Shaping a nanobody against a family 32 glycosyltransferase

The target is a glycosyltransferase family 32 protein from Gammaproteobacteria, or possibly one domain of it: MDRIPKIIHYCWFGNNEKPKSVLKYIQGWKEKLPDYRFIEWNESNFDIECCDYVSQAYKAKKFAFVADYARLKALYEHGGIYLDTDVEVVKSFNELIEKNCADLILGFEEKNWVCTSTIIAKKENPFIKYFLNLYLNKQFISNNGKNDTTTNVNIMTNLLMDFGLTQENKAQKIKFKNSTISVLEQQYFSPMDYINRIDNRTINTLTVHHYDISWGNKREFIIRFFKLFIVRVFGRKLAKKFWDIIRGNSEQNN

The starting binder is a nanobody of 122 residues: QVQLQESGGGLVQAGGSLRLSCAASGTIGKNRRNGWYRQAPGKERELVASITKKGITFYADSVKGRFTISRDNAKNTVYLQMNSLKPEDTAVYYCAVILYNRDTGRFKAAYWGQGTQVTVSS

Structure prediction before any mutation:
Amino acid sequence: MDRIPKIIHYCWFGNNEKPKSVLKYIQGWKEKLPDYRFIEWNESNFDIECCDYVSQAYKAKKFAFVADYARLKALYEHGGIYLDTDVEVVKSFNELIEKNCADLILGFEEKNWVCTSTIIAKKENPFIKYFLNLYLNKQFISNNGKNDTTTNVNIMTNLLMDFGLTQENKAQKIKFKNSTISVLEQQYFSPMDYINRIDNRTINTLTVHHYDISWGNKREFIIRFFKLFIVRVFGRKLAKKFWDIIRGNSEQNN
Amino acid sequence: QVQLQESGGGLVQAGGSLRLSCAASGTIGKNRRNGWYRQAPGKERELVASITKKGITFYADSVKGRFTISRDNAKNTVYLQMNSLKPEDTAVYYCAVILYNRDTGRFKAAYWGQGTQVTVSS
Repeated sequence: MDRIPKIIHYCWFGNNEKPKSVLKYIQGWKEKLPDYRFIEWNESNFDIECCDYVSQAYKAKKFAFVADYARLKALYEHGGIYLDTDVEVVKSFNELIEKNCADLILGFEEKNWVCTSTIIAKKENPFIKYFLNLYLNKQFISNNGKNDTTTNVNIMTNLLMDFGLTQENKAQKIKFKNSTISVLEQQYFSPMDYINRIDNRTINTLTVHHYDISWGNKREFIIRFFKLFIVRVFGRKLAKKFWDIIRGNSEQNN
Repeated sequence: QVQLQESGGGLVQAGGSLRLSCAASGTIGKNRRNGWYRQAPGKERELVASITKKGITFYADSVKGRFTISRDNAKNTVYLQMNSLKPEDTAVYYCAVILYNRDTGRFKAAYWGQGTQVTVSS
């Protein structure tokens, strides 16, 4: 397989109704990507009991971590493009894929982490296989009963640094076995400045990760409103400093 | 071979309930998933709900919160409880056995019942 197939993969586990915002994003994808096939991964077509990590995360109702594994499995078996369900598609991937000859195309997000909300891969990519193999003996629930909440973003970034990635917002190419990995600047897949709530999209932007919250989380809704007020009154630099202090003082999240 | 027979369809007013049953006969595989599909006139057959051997369920968005799939392994029977029925639920409902195809890497319905009509009047 020598090309990236026109398949969009996304995950929705847990049997909850999709919020209107999620349905709006998916509809937007179909409008911008009419030549693509769409596959939702859910309990009907994904083996929840494929490994201990996945089954434990599912039983704990931590569906984002089920999706962390399922996206890699889908990309390995089929190739194509994975999107989180809070990602907006601005324009088609066709031109990027034609011009970028890499076997795996990624991009930076905030603070020069490598985003996993948009991932473009050929079928049977060896780096994705390497990443999947980390789950063979991985446990979601440790011996002391605590969940392993290490994210895809954390694991992806650390693995790429082991193979030569620097955490600098510039286009980089990495070789892994006989394949190439392209990591693009933040503007391509995840241009949102989350702290300041500023959409820094450019003419090169293909996707925007929006970091949506639900209505049922009043605490996060109030925090989001307060951040917007701080940016409006104090400007971007001071708001970032204030937010960094608040995040640094937070000891636990449930 | 697996043979499937649906029952419990019929006519019901909007807001009402029906319970569909699917009795299976013949040889039963170890990794069987069971599903309910429906086909409205002029539309493609769609998956409504499925259940694994260990009880993991899936529901289509259009029926979440209203329909419940269950199975009775002793009777080799799968049920679909349909509550708060709407005229849009009018269709022929099919019971299916869903198998994993190792060659394609996909789950796909392999055995079908003959279907039972559900009609929801406004």

The site centers on an acidic target loop running from Asn42 to Cys50, flanked by a loop around Asn15 and a helix bearing Tyr58. At the start, the nanobody's Arg33, in CDR1, hydrogen-bonds to the acidic loop's backbone, while CDR2 lies along that loop and Phe107 in CDR3 rests against target Asn45. Numbering is sequential along each chain, with no antibody scheme applied.

All structures, and all verdicts on whether binding rises or falls, are computed rather than measured. Each round modifies the best design so far, called the template.

Round 1 puts tyrosine in place of Arg33, tyrosine in place of Phe58 and leucine in place of Phe107. The variant's predicted affinity is higher, and it becomes the template. Tyr33 trades arginine's bonds to the backbone of target Glu43, Ser44 and Phe46 for packing against Asp47 and hydrogen bonds to Asp47 and the Ile48 backbone. Binder Tyr58 now meets target Asn15, while Leu107 lies along target Asn45 to Asp47 and bonds backbone to backbone with Asn45. No single replacement can claim the gain.

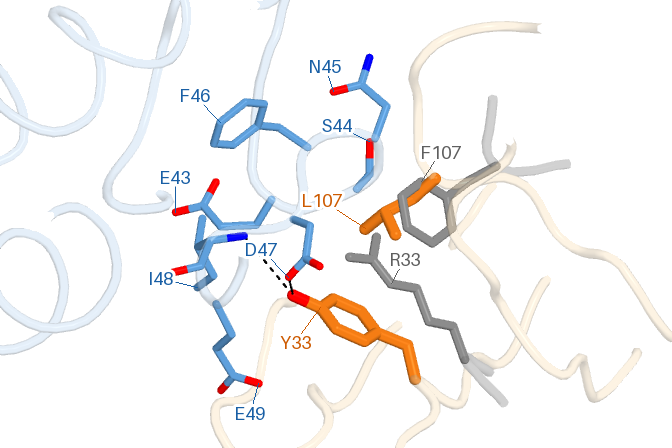
Leucine in place of Phe107 and tyrosine in place of Arg33 beside target Glu43 to Glu49, with old side chains gray, new ones orange and target residues blue. The close-ups each come from a single predicted structure, whose polar contacts are dashed; the text counts only contacts that most of the models share.

Round 2 tries leucine in place of both Tyr33 and Ile56, with phenylalanine in place of Tyr59. This mutant should bind far less avidly than the template. It has no reliable modelled position, so explanations are tentative, but leucine cannot supply Tyr33's side-chain hydrogen bonds to the acidic loop.

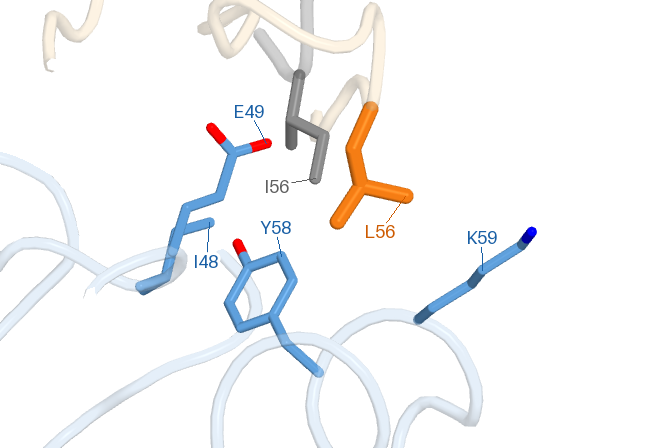
Leucine in place of Ile56, near target Ile48, Glu49, Tyr58 and Lys59.

Round 3 puts serine in place of Thr52 in CDR2. Think of it as a predicted upgrade to binding, and one the template keeps. Serine retains the hydrogen bond to target Glu49 but gives up threonine's packing against Ile48 and Glu49, while binder Leu107 gains contact with target Ser44. Perhaps the hydroxyl is the useful part, and shedding the methyl lets the surfaces settle together.

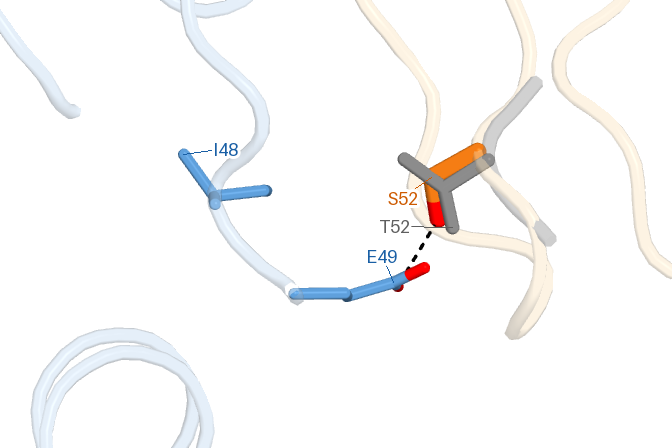
Serine in place of Thr52, beside target Ile48 and Glu49.

Round 4 brings asparagine in place of Ser52 and aspartate in place of binder Tyr58. Predicted affinity is far lower, and no dependable binding arrangement emerges. The tyrosine ring covers target Asn15 and Asn42 to Ser44 in the template, so aspartate plausibly both strips away packing and repels Glu43, though the asparagine may share the blame.

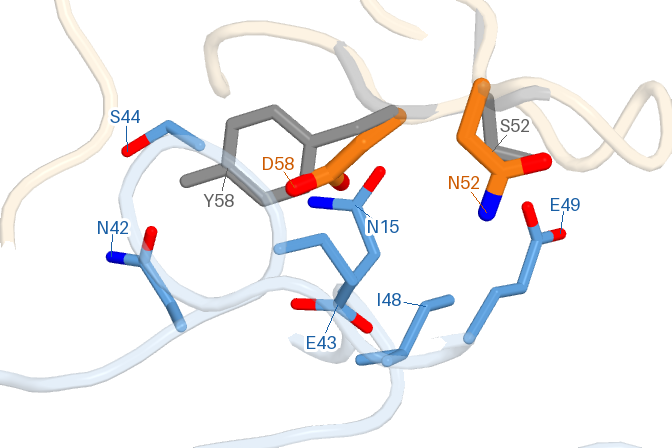
Aspartate in place of Tyr58 and asparagine in place of Ser52, overlaid on the template's pose near target Asn15, Glu43 and Glu49.

Round 5 uses lysine in place of Tyr33 and valine in place of Ile56. The mutant is expected to bind less avidly. Valine preserves the packing against target Ile48 and Tyr58, but Lys33 bonds to the target's Glu43 backbone and abandons Asp47, which also loses its salt bridge to binder Lys53. Even on an acidic loop, positive charge seems a poor substitute for tyrosine's fit.

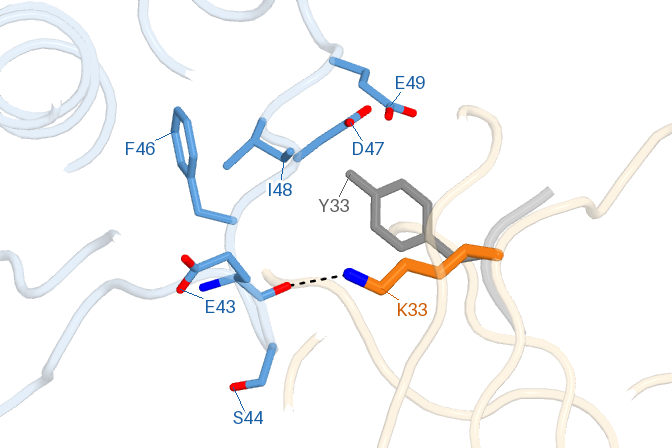
Lysine in place of Tyr33, near target Glu43, Asp47 and Ile48.

Round 6 places tyrosine in place of Lys54, leucine in place of Thr57 and glutamine in place of Tyr58, all in CDR2. Think of the trio as a large predicted downgrade. The variant cannot be placed with confidence, but the changes put at risk Lys54's hydrogen bond to target Ser55 and binder Tyr58's broad packing.

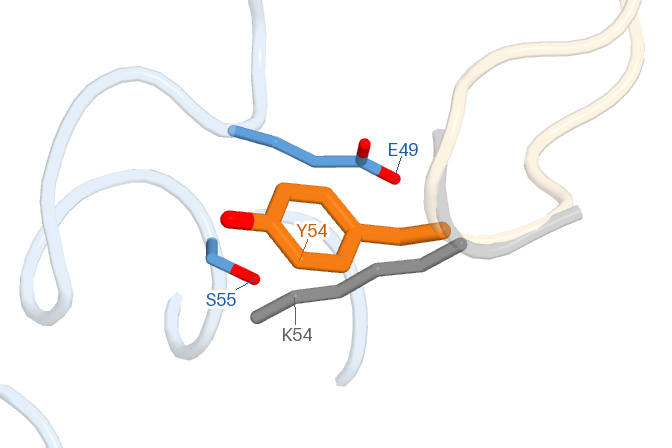
Tyrosine in place of Lys54, overlaid on the template's pose beside target Glu49 and Ser55.

Round 7 combines glutamine in place of Tyr33, asparagine in place of Ser52 and arginine in place of Lys53. Computed affinity is far lower than the template's. Arginine keeps the salt bridge to target Asp47, but Gln33 and Asn52 only graze the loop, and binder Lys54 loses its backbone bond to target Glu49. Being polar is apparently not enough without the matching shape.

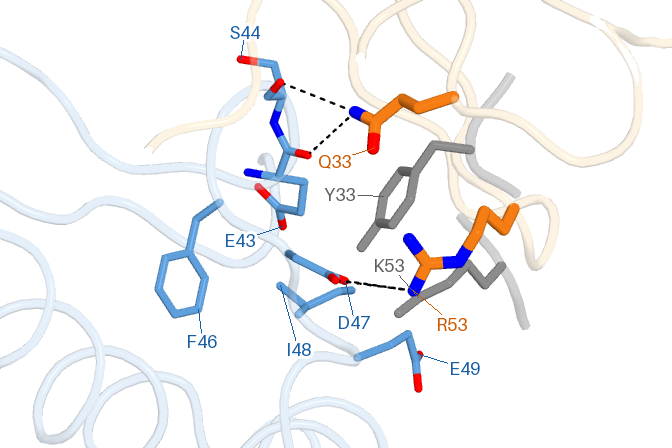
Glutamine in place of Tyr33 and arginine in place of Lys53, near target Glu43, Asp47 and Glu49.

Round 8 puts threonine in place of both Tyr58 and Tyr59 of the binder. This mutant is predicted to bind far less avidly, with no trustworthy pose. Tyr59 bonds to target Asn15 through its backbone, which threonine also has, so losing the ring at 58 is the likelier cause.

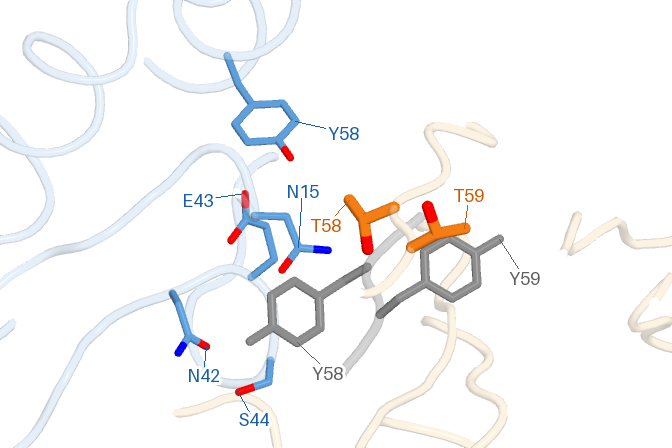
Threonine in place of Tyr58 and Tyr59, near target Asn15 and Asn42 to Ser44.

Round 9 tries lysine in place of Tyr100 in CDR3. Think of this as a large downgrade to modelled binding. Tyrosine hydrogen-bonds to Glu77 on a target helix, whereas lysine forms no salt bridge there and merely brushes Asp47. Binder Thr104 also loses its backbone bond to target His78, suggesting that Tyr100 helps hold CDR3 against the helix.

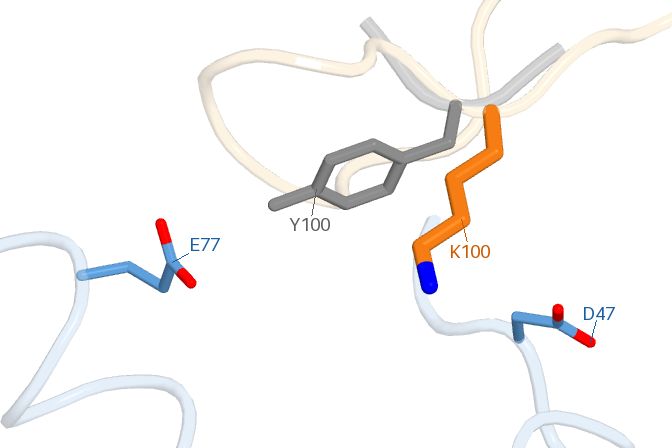
Lysine in place of Tyr100, with target Asp47 and Glu77.

Round 10 restores arginine in place of Tyr33 and phenylalanine in place of Leu107. The variant's predicted affinity is far lower, and its placement is uncertain. Tyr33 and Leu107 both press against target Asp47 in the template, and at least one of them appears important.

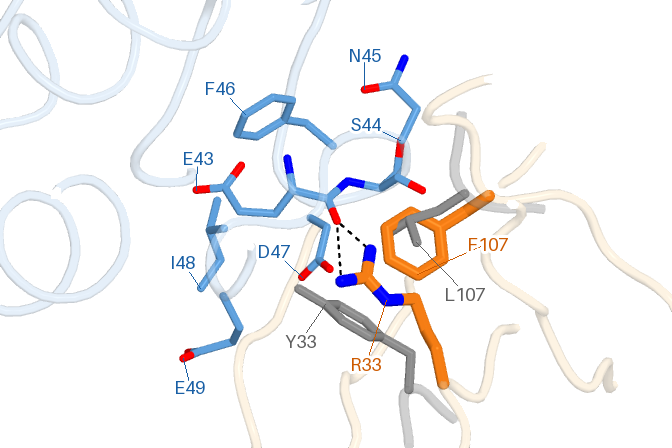
Phenylalanine in place of Leu107 and arginine in place of Tyr33, along target Glu43 to Glu49.

Round 11 pairs glutamate in place of Tyr33 with serine in place of Thr104. The mutant is expected to bind far less avidly, and finds no convincing position. Serine could still make Thr104's backbone bond to target His78, so suspicion falls on glutamate, which would bring negative charge toward target Asp47 and Glu49.

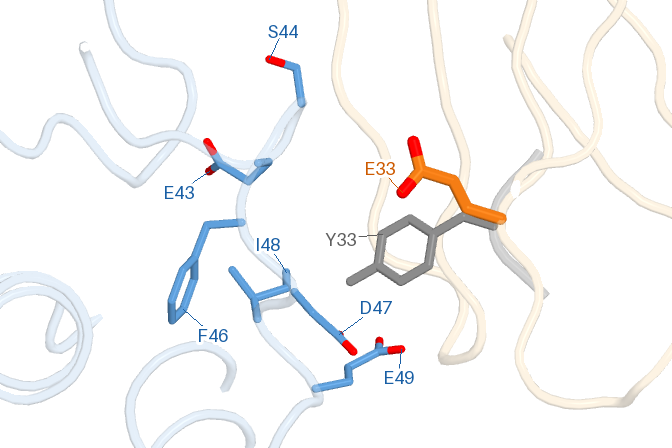
Glutamate in place of Tyr33, overlaid on the template's pose near target Glu43, Asp47 and Glu49.

Round 12 tests serine in place of Tyr33 alone. Think of it as a large predicted downgrade, again without a reliable structure. Serine keeps a hydroxyl but presumably lacks the reach and flat surface that tyrosine offers target Asp47 and Ile48. Here the loss can be assigned to position 33 itself.

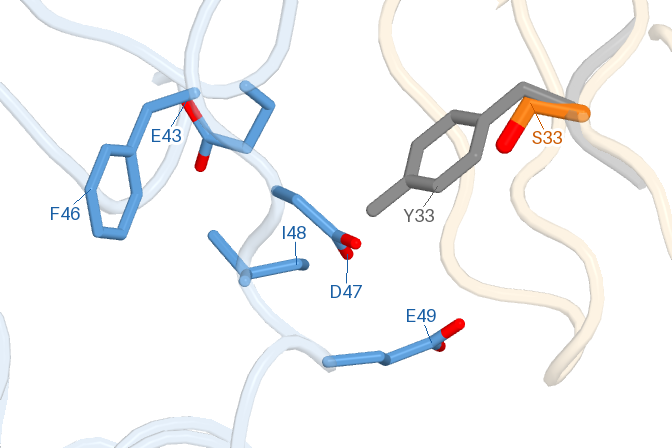
Serine in place of Tyr33, overlaid on the template's pose near target Asp47, Ile48 and Glu49.

Round 13 introduces arginine in place of Lys53 and methionine in place of Arg106. Predicted affinity is higher, and both replacements join the template. Lysine forms a salt bridge only with target Asp47, whereas arginine's broad guanidinium group bridges Asp47 and Glu49, and the residue adds a bond to the Glu49 backbone. Methionine keeps the packing against target Trp41 and Asn45. The new contacts point to Arg53, although the two effects are not separated.

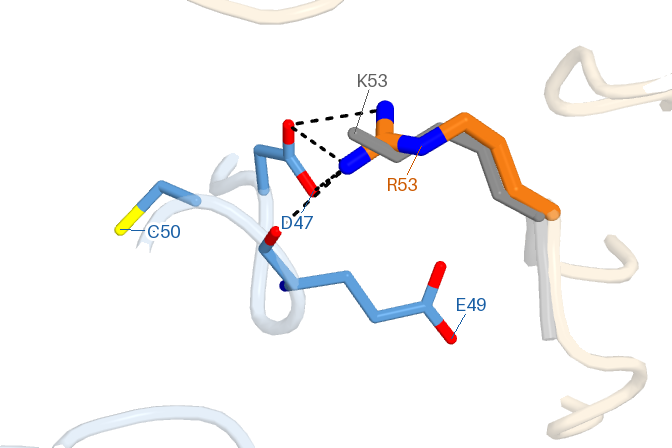
Arginine in place of Lys53, beside target Asp47, Glu49 and Cys50.

Round 14 puts aspartate in place of Tyr33 and phenylalanine in place of Tyr100. This mutant is computed to bind far less avidly. Asp33 sits near the like charge of target Glu49, and binder Arg53 loses its backbone bond to that residue. Phe100, lacking a hydroxyl, lets go of target Glu77. Either replacement could be costly.

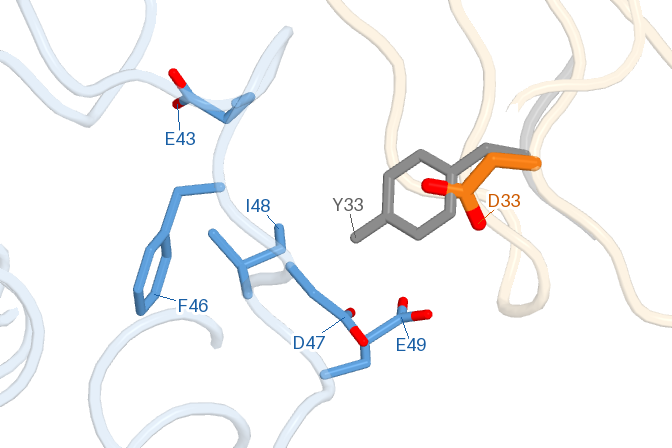
Aspartate in place of Tyr33, near target Glu43, Asp47 and Glu49.

Round 15 tries histidine in place of Arg53 and tyrosine in place of Gly105. Think of the pair as a predicted downgrade. Histidine, shorter and mostly neutral, keeps a backbone bond to target Glu49 but loses the salt bridges. Tyr105 adds packing against target Glu77 and His78, which apparently does not compensate.

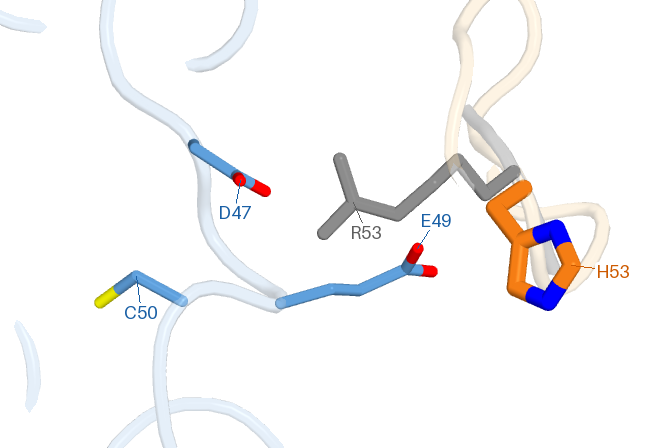
Histidine in place of Arg53, beside target Asp47, Glu49 and Cys50.

Round 16 combines glycine in place of Ser52 with tyrosine in place of Gly105. Modelled affinity is lower than the template's. Tyr105 again lies against the target helix, and binder Lys54 gains a salt bridge to target Asp52. However, target Glu49 loses both the serine's hydrogen bond and its salt bridge to Arg53, which may outweigh the gains.

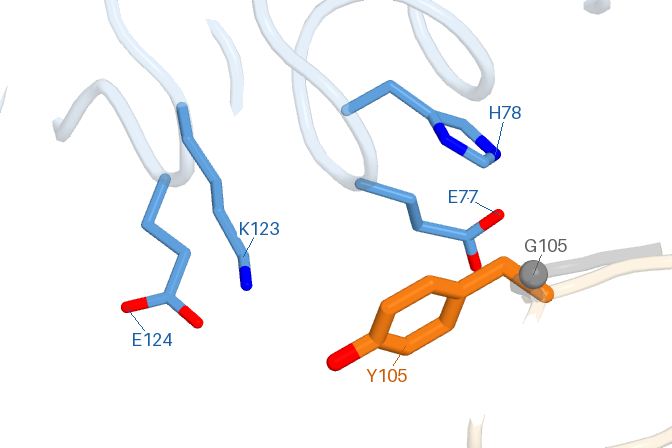
Tyrosine in place of Gly105, near target Glu77, His78, Lys123 and Glu124.

Round 17 puts valine in place of Ile56 and alanine in place of Thr104. The mutant is expected to bind more avidly, and both replacements are kept. Valine still packs against target Ile48 and Tyr58, alanine retains the backbone bond to target His78, and binder Gly105 gains its own. Smaller side chains may let the loops seat better, though neither is tested alone. Valine's presence here also suggests that Lys33 was the trouble in round 5.

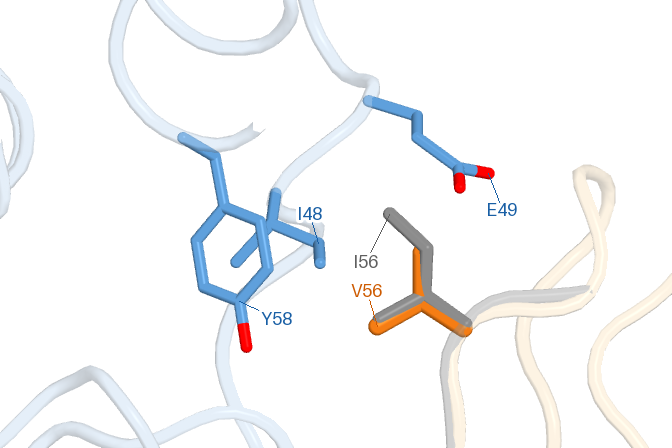
Valine in place of Ile56, near target Ile48, Glu49 and Tyr58.

The best design comes from round 17 and is predicted to bind far better than the start, with a confidently modelled interface. It carries Tyr33, Ser52, Arg53, Val56, Tyr58, Ala104, Met106 and Leu107: QVQLQESGGGLVQAGGSLRLSCAASGTIGKNRYNGWYRQAPGKERELVASISRKGVTYYADSVKGRFTISRDNAKNTVYLQMNSLKPEDTAVYYCAVILYNRDAGMLKAAYWGQGTQVTVSS

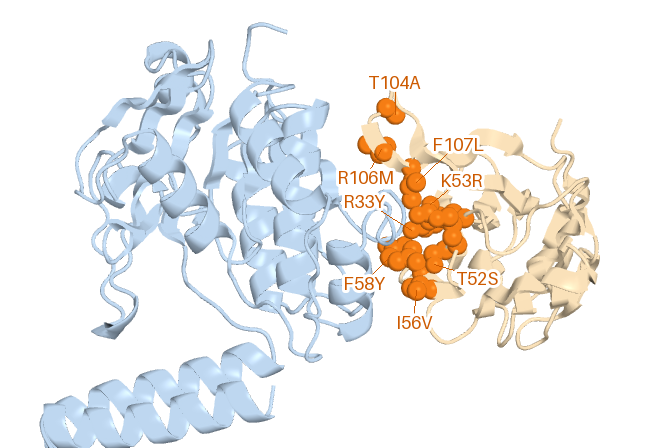
The whole final complex, with the target pale blue, the binder pale orange and side chains that differ from the start as orange spheres.

The predictions favor a binder that grips target Asp47 to Glu49 with well-fitted side chains: tyrosine at 33 for packing and hydrogen bonds, a small hydroxyl at 52, and arginine at 53 to span both acids. Around that core they favor tyrosine at 58 over target Asn15 and Asn42 to Ser44, and tyrosine at 100 reaching target Glu77. Nonpolar side chains at 56, 106 and 107 and small residues at 104 and 105 also suit the site, though that evidence comes from combined replacements.

They argue against replacing the tyrosines at 33, 58 and 100, bringing acidic side chains up to the acidic loop, or giving up the bonds to target Glu49 for packing elsewhere. Positive charge appears to help where its geometry fits, as at 53, and does not make up for a well-placed tyrosine.